Researcher: The target is SsrA-binding protein: MNSKKQQGDGEKIVAANRKAFHDYFILERLEVGIALVGSEMRPCREGRVTLKDSYAEEIGGQLWLHDMHIGSNPFSNRMDHEPERKRRLLAHKSEIIKWGYKVRTSSMTIVPLKVYFKNGKVKVELGLAKGKAKYDKREALQKKDAKRDAERELGGRY

The starting antibody Fv, numbered sequentially along each chain, is: VH: QVQLVQSGAEVKKPGASVKVSCKASGYTFTGDFINWVRQAPGQGLEWMGWIYPYEGLANYAQKVQGRVTMTADTSTSTAYMDLRSLRSDDTAVYYCARDPRGDDDIGIDVWGQGTTVTVSS VL: DIVMTQTPLSLSVTPGQPASISCKSSQSLEYRDKKADLYWYLQKPGQPPQLLIYKVSNRFSGVPDRFSGSGSGTDFTLKISRVEAEDVGIYYCMQDFNNSFTFGQGTKVEIK

Folding the sequences together gives this model.
Amino acid sequence: MNSKKQQGDGEKIVAANRKAFHDYFILERLEVGIALVGSEMRPCREGRVTLKDSYAEEIGGQLWLHDMHIGSNPFSNRMDHEPERKRRLLAHKSEIIKWGYKVRTSSMTIVPLKVYFKNGKVKVELGLAKGKAKYDKREALQKKDAKRDAERELGGRY
Amino acid sequence: QVQLVQSGAEVKKPGASVKVSCKASGYTFTGDFINWVRQAPGQGLEWMGWIYPYEGLANYAQKVQGRVTMTADTSTSTAYMDLRSLRSDDTAVYYCARDPRGDDDIGIDVWGQGTTVTVSS
Amino acid sequence: DIVMTQTPLSLSVTPGQPASISCKSSQSLEYRDKKADLYWYLQKPGQPPQLLIYKVSNRFSGVPDRFSGSGSGTDFTLKISRVEAEDVGIYYCMQDFNNSFTFGQGTKVEIK
Repeated sequence: MNSKKQQGDGEKIVAANRKAFHDYFILERLEVGIALVGSEMRPCREGRVTLKDSYAEEIGGQLWLHDMHIGSNPFSNRMDHEPERKRRLLAHKSEIIKWGYKVRTSSMTIVPLKVYFKNGKVKVELGLAKGKAKYDKREALQKKDAKRDAERELGGRY
Repeated sequence: QVQLVQSGAEVKKPGASVKVSCKASGYTFTGDFINWVRQAPGQGLEWMGWIYPYEGLANYAQKVQGRVTMTADTSTSTAYMDLRSLRSDDTAVYYCARDPRGDDDIGIDVWGQGTTVTVSS
Repeated sequence: DIVMTQTPLSLSVTPGQPASISCKSSQSLEYRDKKADLYWYLQKPGQPPQLLIYKVSNRFSGVPDRFSGSGSGTDFTLKISRVEAEDVGIYYCMQDFNNSFTFGQGTKVEIK
């Protein structure tokens, strides 16, 4: 065991979600655990993880992480995992209830910000996120030209 | 237009530190990531890490973890890379490079001119 | 941890002839039905690198259509349909699967 990797964090980042920081204001952050199966541990250590386009939601008093990708494990006997399987997040009930309420009553979403090893365990930092208002200026300019463009072209996100 | 202008060349002795600056203009500095990439003489490109200036969040390459600190000063639109405990194999040209965040996720699109750091006894 | 391996490491091309560069990753760069986060850069002599291709096959603004990218999984290719003198330099592939970039070792392209 090595205790000298003291860059002050004791963490090894597995994956980050750069796009989330660009697209959202991060209003609150929460460190949670994640229920992984054994075949997922080695891919996580190897960095075969992406958080791109993933999100979390509260369902029935539990937090679930959708669309997180953990690559296949060629050393798994016969119990390899589905790469994008839904994964349960481990958080205190009060935190789950608080964030679930905020999402249901506001235009917020829960996004994973990073996945890392902390004290030998895989952790996820979640963000309670609100979309940035970057579209307002583009929409105002496009209203000057709206009849030519039709709403269909706005799907190209000018 | 987008520009990244880096600080001038540095000559250092082994064991010293170097801090390279990267001043950004022509875009919203806090909206995009800044990467640091180095290139030793006659060698390929080696990614060192990135920083997101809005949050001060950084992610470092394993090889330099523990010796590098990346920071940003949003009031001056300047990113910094501080590399400590220099060794002769840290001799390289150091680039800062912008990683814009758009719908297309185009990767690193604009590079600074490079800063030569020479580590010799 | 994701290693990018380019072949060849050097090639000499008669002007006007095609060139092809291979890039292989140590792990699949694909997730779901998305294009891989695989990029190509050109570093001309004495210059910083410049972006050519993003997300496997998309040409960056201003890049001539003689450059094309393709591939999937772990295997990717950059093709130059007719090499010109201005195409001389070192070509790099780069991956951004987990937001921790790595570059291939580079392919030097020369005119013979």

Modeller: Every structure here, and every gain, loss or tie in binding, is computed rather than measured.

Researcher: With H: and L: marking the antibody's heavy and light chains, and target residues unprefixed, take Y to W at position H:52, in CDR-H2. Is this candidate a weaker or stronger partner?

Modeller: Far weaker, by prediction. H:Y52 rests against F21 and hydrogen-bonds to its backbone and to K132. Tryptophan is bulkier and lacks the hydroxyl, so it may not fit, but the candidate has no reliable pose to inspect. Tyrosine stays.

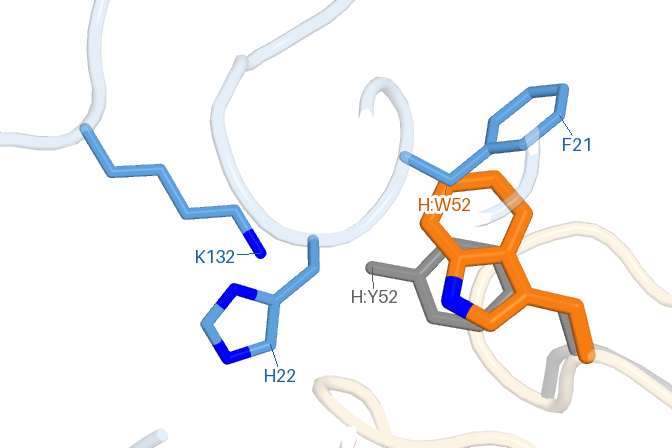
Y to W at position H:52 near F21, H22 and K132, with the old side chain gray, the new one orange and target residues blue. Throughout, dashed lines are the polar contacts of just the one model drawn; only those that persist from model to model count as bonds in the text.

Researcher: How is the favourability of binding affected by combining R to G at position L:32, in CDR-L1, with F to L at positions L:97 and L:101, in CDR-L3?

Modeller: It is predicted to fall sharply, so none is kept. Originally, L:R32 engages K52, D67 and E84, L:F97 covers R48, V49, T50 and H69, and L:F101 meets R18. Shrinking them all probably strips away much of that support, though no dependable pose emerges and no single mutation can be blamed.

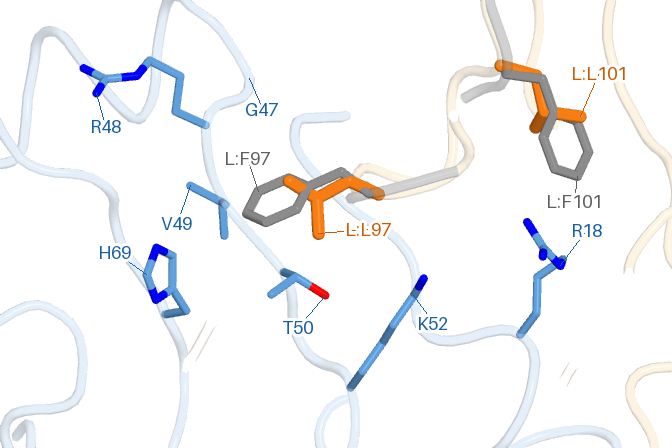
F to L at positions L:97 and L:101, overlaid on the earlier pose, with R18, R48, V49, T50 and H69.

Researcher: True or false: N to S at position L:99, in CDR-L3, changes binding very little.

Modeller: False; predicted binding improves. Asparagine lies against A16 and R18 and hydrogen-bonds to the R18 backbone. Serine keeps those neighbours but bonds to the A16 backbone and R18 side chain, suggesting that its short reach suits this spot. Elsewhere, L:N98 gains contact with A15, while L:Q27 loses its bond to R48 and L:R32 its packing against D67. This becomes the best design so far.

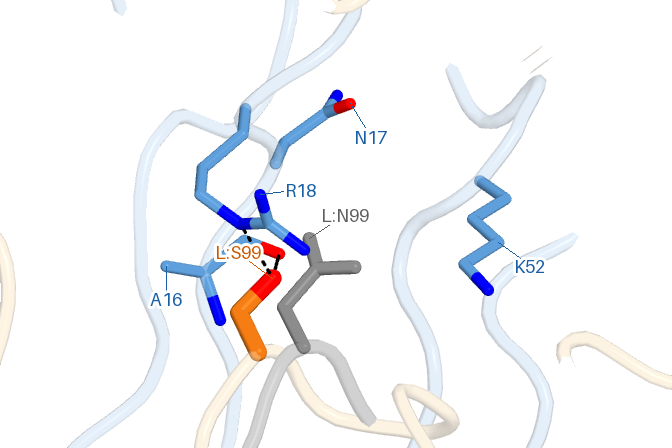
N to S at position L:99, with A16, N17, R18 and K52.

Researcher: Is S to W at position L:99 predicted to bind more strongly than that?

Modeller: No, it is expected to bind far more weakly. No trustworthy pose is available, but the large indole probably cannot fit where serine nestles against A16 and R18. Serine stays.

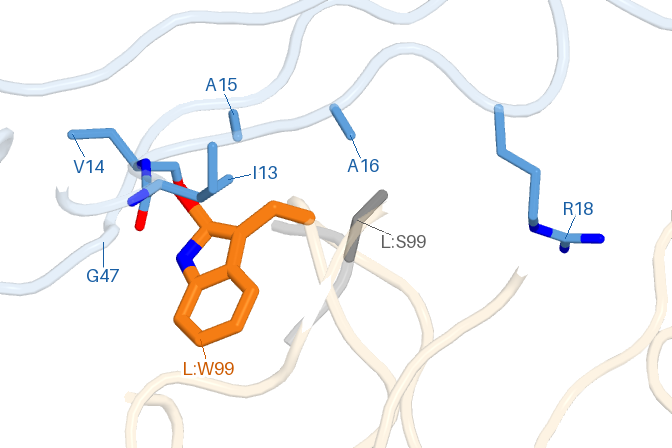
S to W at position L:99, with I13 through A16, R18 and G47.

Researcher: Does E to D at position H:55, in CDR-H2, make a weaker or stronger partner?

Modeller: Neither, in the predictions. The shorter acid gives up contact with F21 but preserves the salt bridge to R29, so charge may matter more than length. Glutamate is retained.

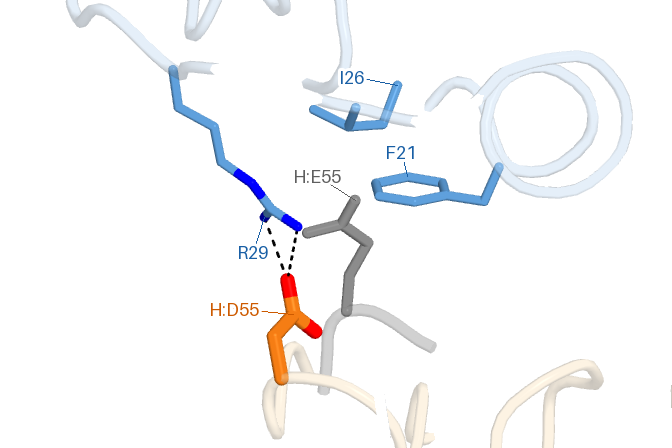
E to D at position H:55, with F21, I26 and R29.

Researcher: What does F to Y at position H:33, in CDR-H1, do to the favourability of binding?

Modeller: It is computed to be about the same. Either ring lies against R18. Tyrosine adds a hydrogen bond to the R18 backbone, but H:Y52 loses its bond to the F21 backbone, perhaps cancelling the gain. Phenylalanine stays.

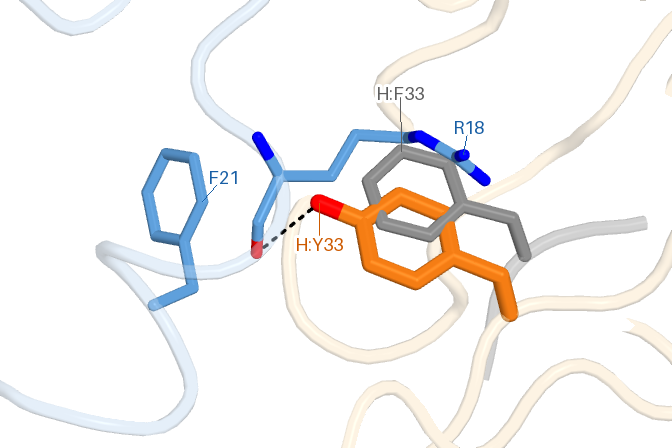
F to Y at position H:33, with R18 and F21.

Researcher: True or false: binding changes little with F to Q at position H:33, Q to H at position L:27 in CDR-L1, and D to W at position L:96 in CDR-L3.

Modeller: False; predicted binding deteriorates. H:Q33 trades ring packing for a hydrogen bond to R18, and L:H27 still meets R48. L:W96 lies against R18 and K52 but cannot form aspartate's salt bridge to R18. The pose moves, and H:E55 loses its bridge to R29. Lost charge pairing is a plausible cause, though the mutations' effects cannot be separated. None is kept.

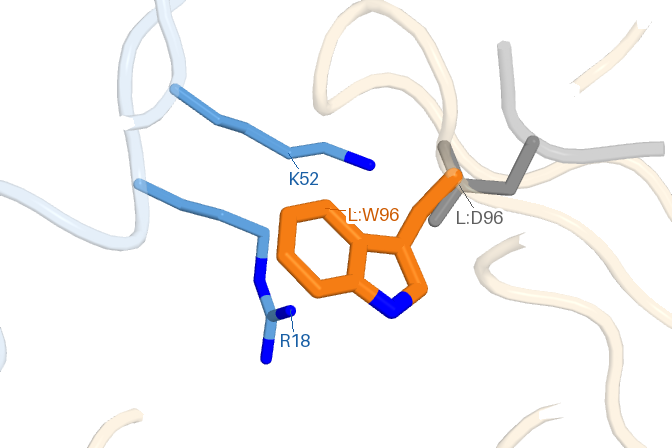
D to W at position L:96, with R18 and K52.

Researcher: Is Y to T at position L:31, in CDR-L1, predicted to bind more strongly?

Modeller: No, modelled binding is comparable. Tyrosine spans T50, K52 and H69, whereas threonine reaches only H69. As the antibody repositions, L:Q27 regains its bond to R48 and L:R32 loses a salt bridge to D53. The contacts do not clearly explain why the losses cost so little. Tyrosine remains.

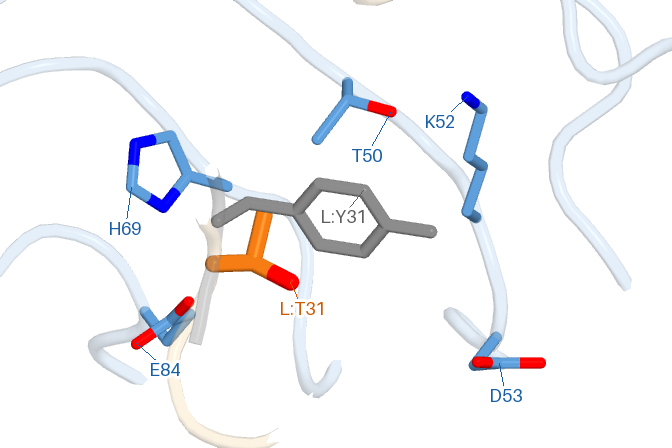
Y to T at position L:31, with T50, K52, D53, H69 and E84.

Researcher: Does P to Y at position H:100, in CDR-H3, give a weaker or stronger partner?

Modeller: Stronger, by prediction. Proline makes no lasting contact, and tyrosine only grazes H22. However, the pose adjusts: neighbouring H:R101 now meets K19 and hydrogen-bonds to it through its own backbone, and L:R32 returns to D67, though L:N98 leaves A15. The benefit may be indirect, with removal of the rigid proline letting the loop settle. This is now the best design so far.

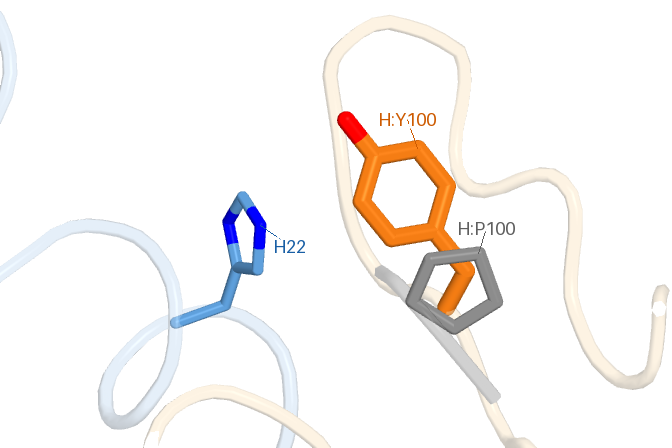
P to Y at position H:100, with H22.

Researcher: How does E to D at position L:30, in CDR-L1, affect the favourability of binding?

Modeller: It is predicted to be essentially unaffected. The pose moves, but both acids merely brush H69, so shortening this peripheral side chain probably matters little. Glutamate stays.

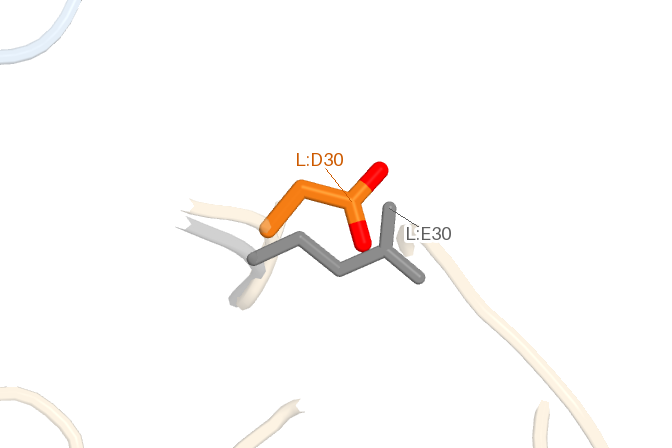
E to D at position L:30, with no target residue close enough to draw.

Researcher: True or false: little changes with Y to G at position H:54 and L to F at position H:57, both in CDR-H2, plus F to L at position L:101.

Modeller: False; computed binding improves. Neither residue at H:54 holds a steady contact. H:L57 only skims I13, F21 and K114, whereas phenylalanine, in a shifted pose, settles against these and A16. Leucine at L:101 gives up most of the contact with R18. Fuller coverage of a largely nonpolar patch could explain the gain, but no candidate isolates it. All three mutations enter the best design so far.

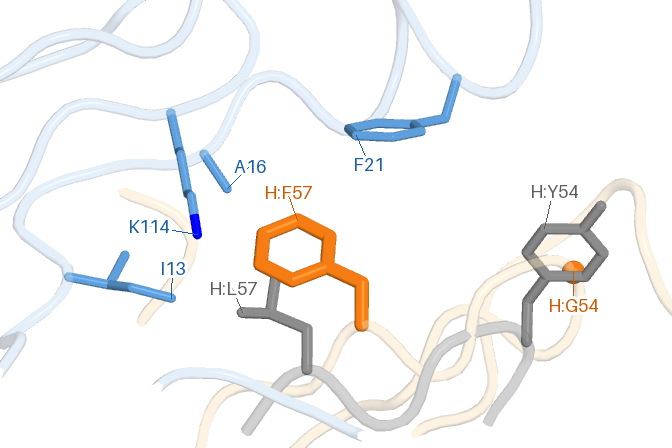
L to F at position H:57 and Y to G at position H:54, with I13, A16, F21 and K114.

Researcher: Is stronger binding predicted for F to Q at position H:33, E to W at position H:55 and S to D at position L:99 together?

Modeller: No, it is expected to be far weaker. H:Q33 hydrogen-bonds to R18 but loses the ring's contact with F21. H:W55 spreads over F21, R29, L113 and K114 and bonds to E125, sacrificing the R29 salt bridge. L:D99 keeps the bond to the A16 backbone but loses the one to R18. The pose also changes. Burying an acid without a salt bridge may be costly, though any of these mutations could contribute. None carries forward.

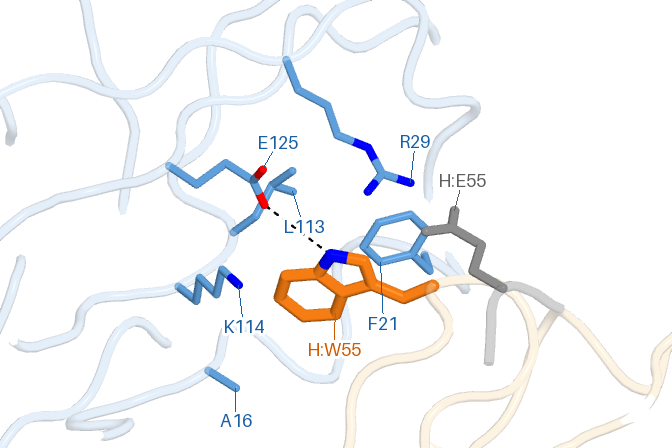
E to W at position H:55, with F21, R29, L113, K114 and E125.

Researcher: Does S to T at position L:99 make a weaker or stronger partner?

Modeller: Weaker, the predictions say. Threonine contacts V14 and bonds to its backbone, abandoning A16 and R18. In the altered pose, L:F97 loses R48, V49 and its hydrogen bond to T50. Even an extra methyl group seems enough to displace this loop, so serine stays.

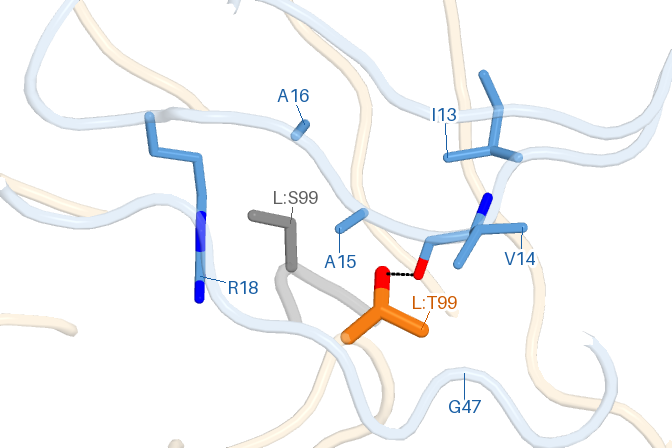
S to T at position L:99, with I13 through A16, R18 and G47.

Researcher: How is the favourability of binding affected by N to S at position L:98, in CDR-L3?

Modeller: It is computed to go down. Asparagine hydrogen-bonds to the G47 backbone, while serine hardly reaches that residue and is probably too short. The antibody shifts, losing packing against R18, K52 and K114 and bringing L:K55 near the similarly charged K52. Asparagine is retained.

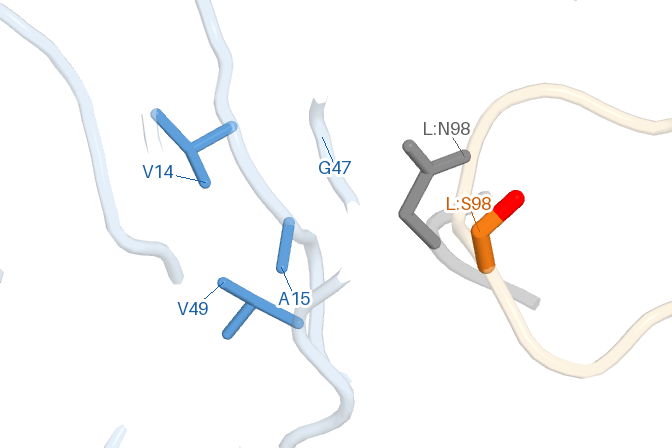
N to S at position L:98, with V14, A15, G47 and V49.

Researcher: Which candidate ranks highest overall?

Modeller: The one carrying H:G54, H:F57, H:Y100, L:S99 and L:L101. It is predicted to bind far better than the start, with a confidently modelled interface.

Its sequence is: VH: QVQLVQSGAEVKKPGASVKVSCKASGYTFTGDFINWVRQAPGQGLEWMGWIYPGEGFANYAQKVQGRVTMTADTSTSTAYMDLRSLRSDDTAVYYCARDYRGDDDIGIDVWGQGTTVTVSS VL: DIVMTQTPLSLSVTPGQPASISCKSSQSLEYRDKKADLYWYLQKPGQPPQLLIYKVSNRFSGVPDRFSGSGSGTDFTLKISRVEAEDVGIYYCMQDFNSSLTFGQGTKVEIK

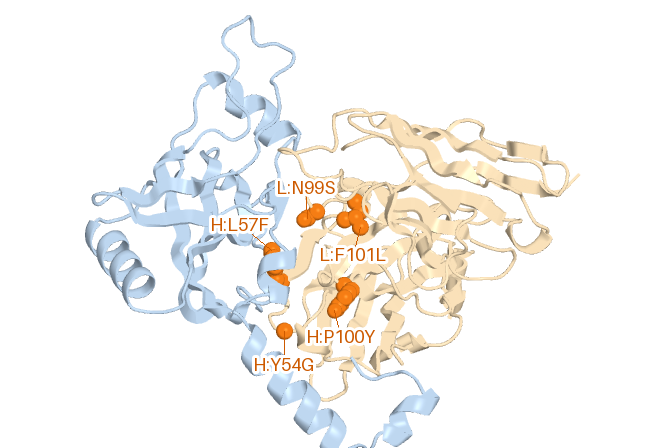
The whole final complex, with the target pale blue, the antibody pale orange and side chains that differ from the start as orange spheres.

Researcher: What does this target want from a binder?

Modeller: The predictions favor acids facing its basic residues: H:D99 and L:D96 at R18, L:D37 at K52, and either acid at H:55 for R29. Conversely, L:R32 and L:K34 pair with D67 and D53. Aromatic rings at H:33, H:50, H:52 and H:57 cover the surface around A16, R18 and F21, while L:F97 covers R48 through T50.

They also favor precisely sized polar residues in CDR-L3, asparagine at L:98 and serine at L:99, and tyrosine over proline at H:100. Positions L:30 and L:31 tolerate the smaller residues tried. They argue against tryptophan at H:52, extra bulk at L:99 and shortening L:98, and, less certainly because those mutations come in groups, against trading salt bridges for large aromatic contacts.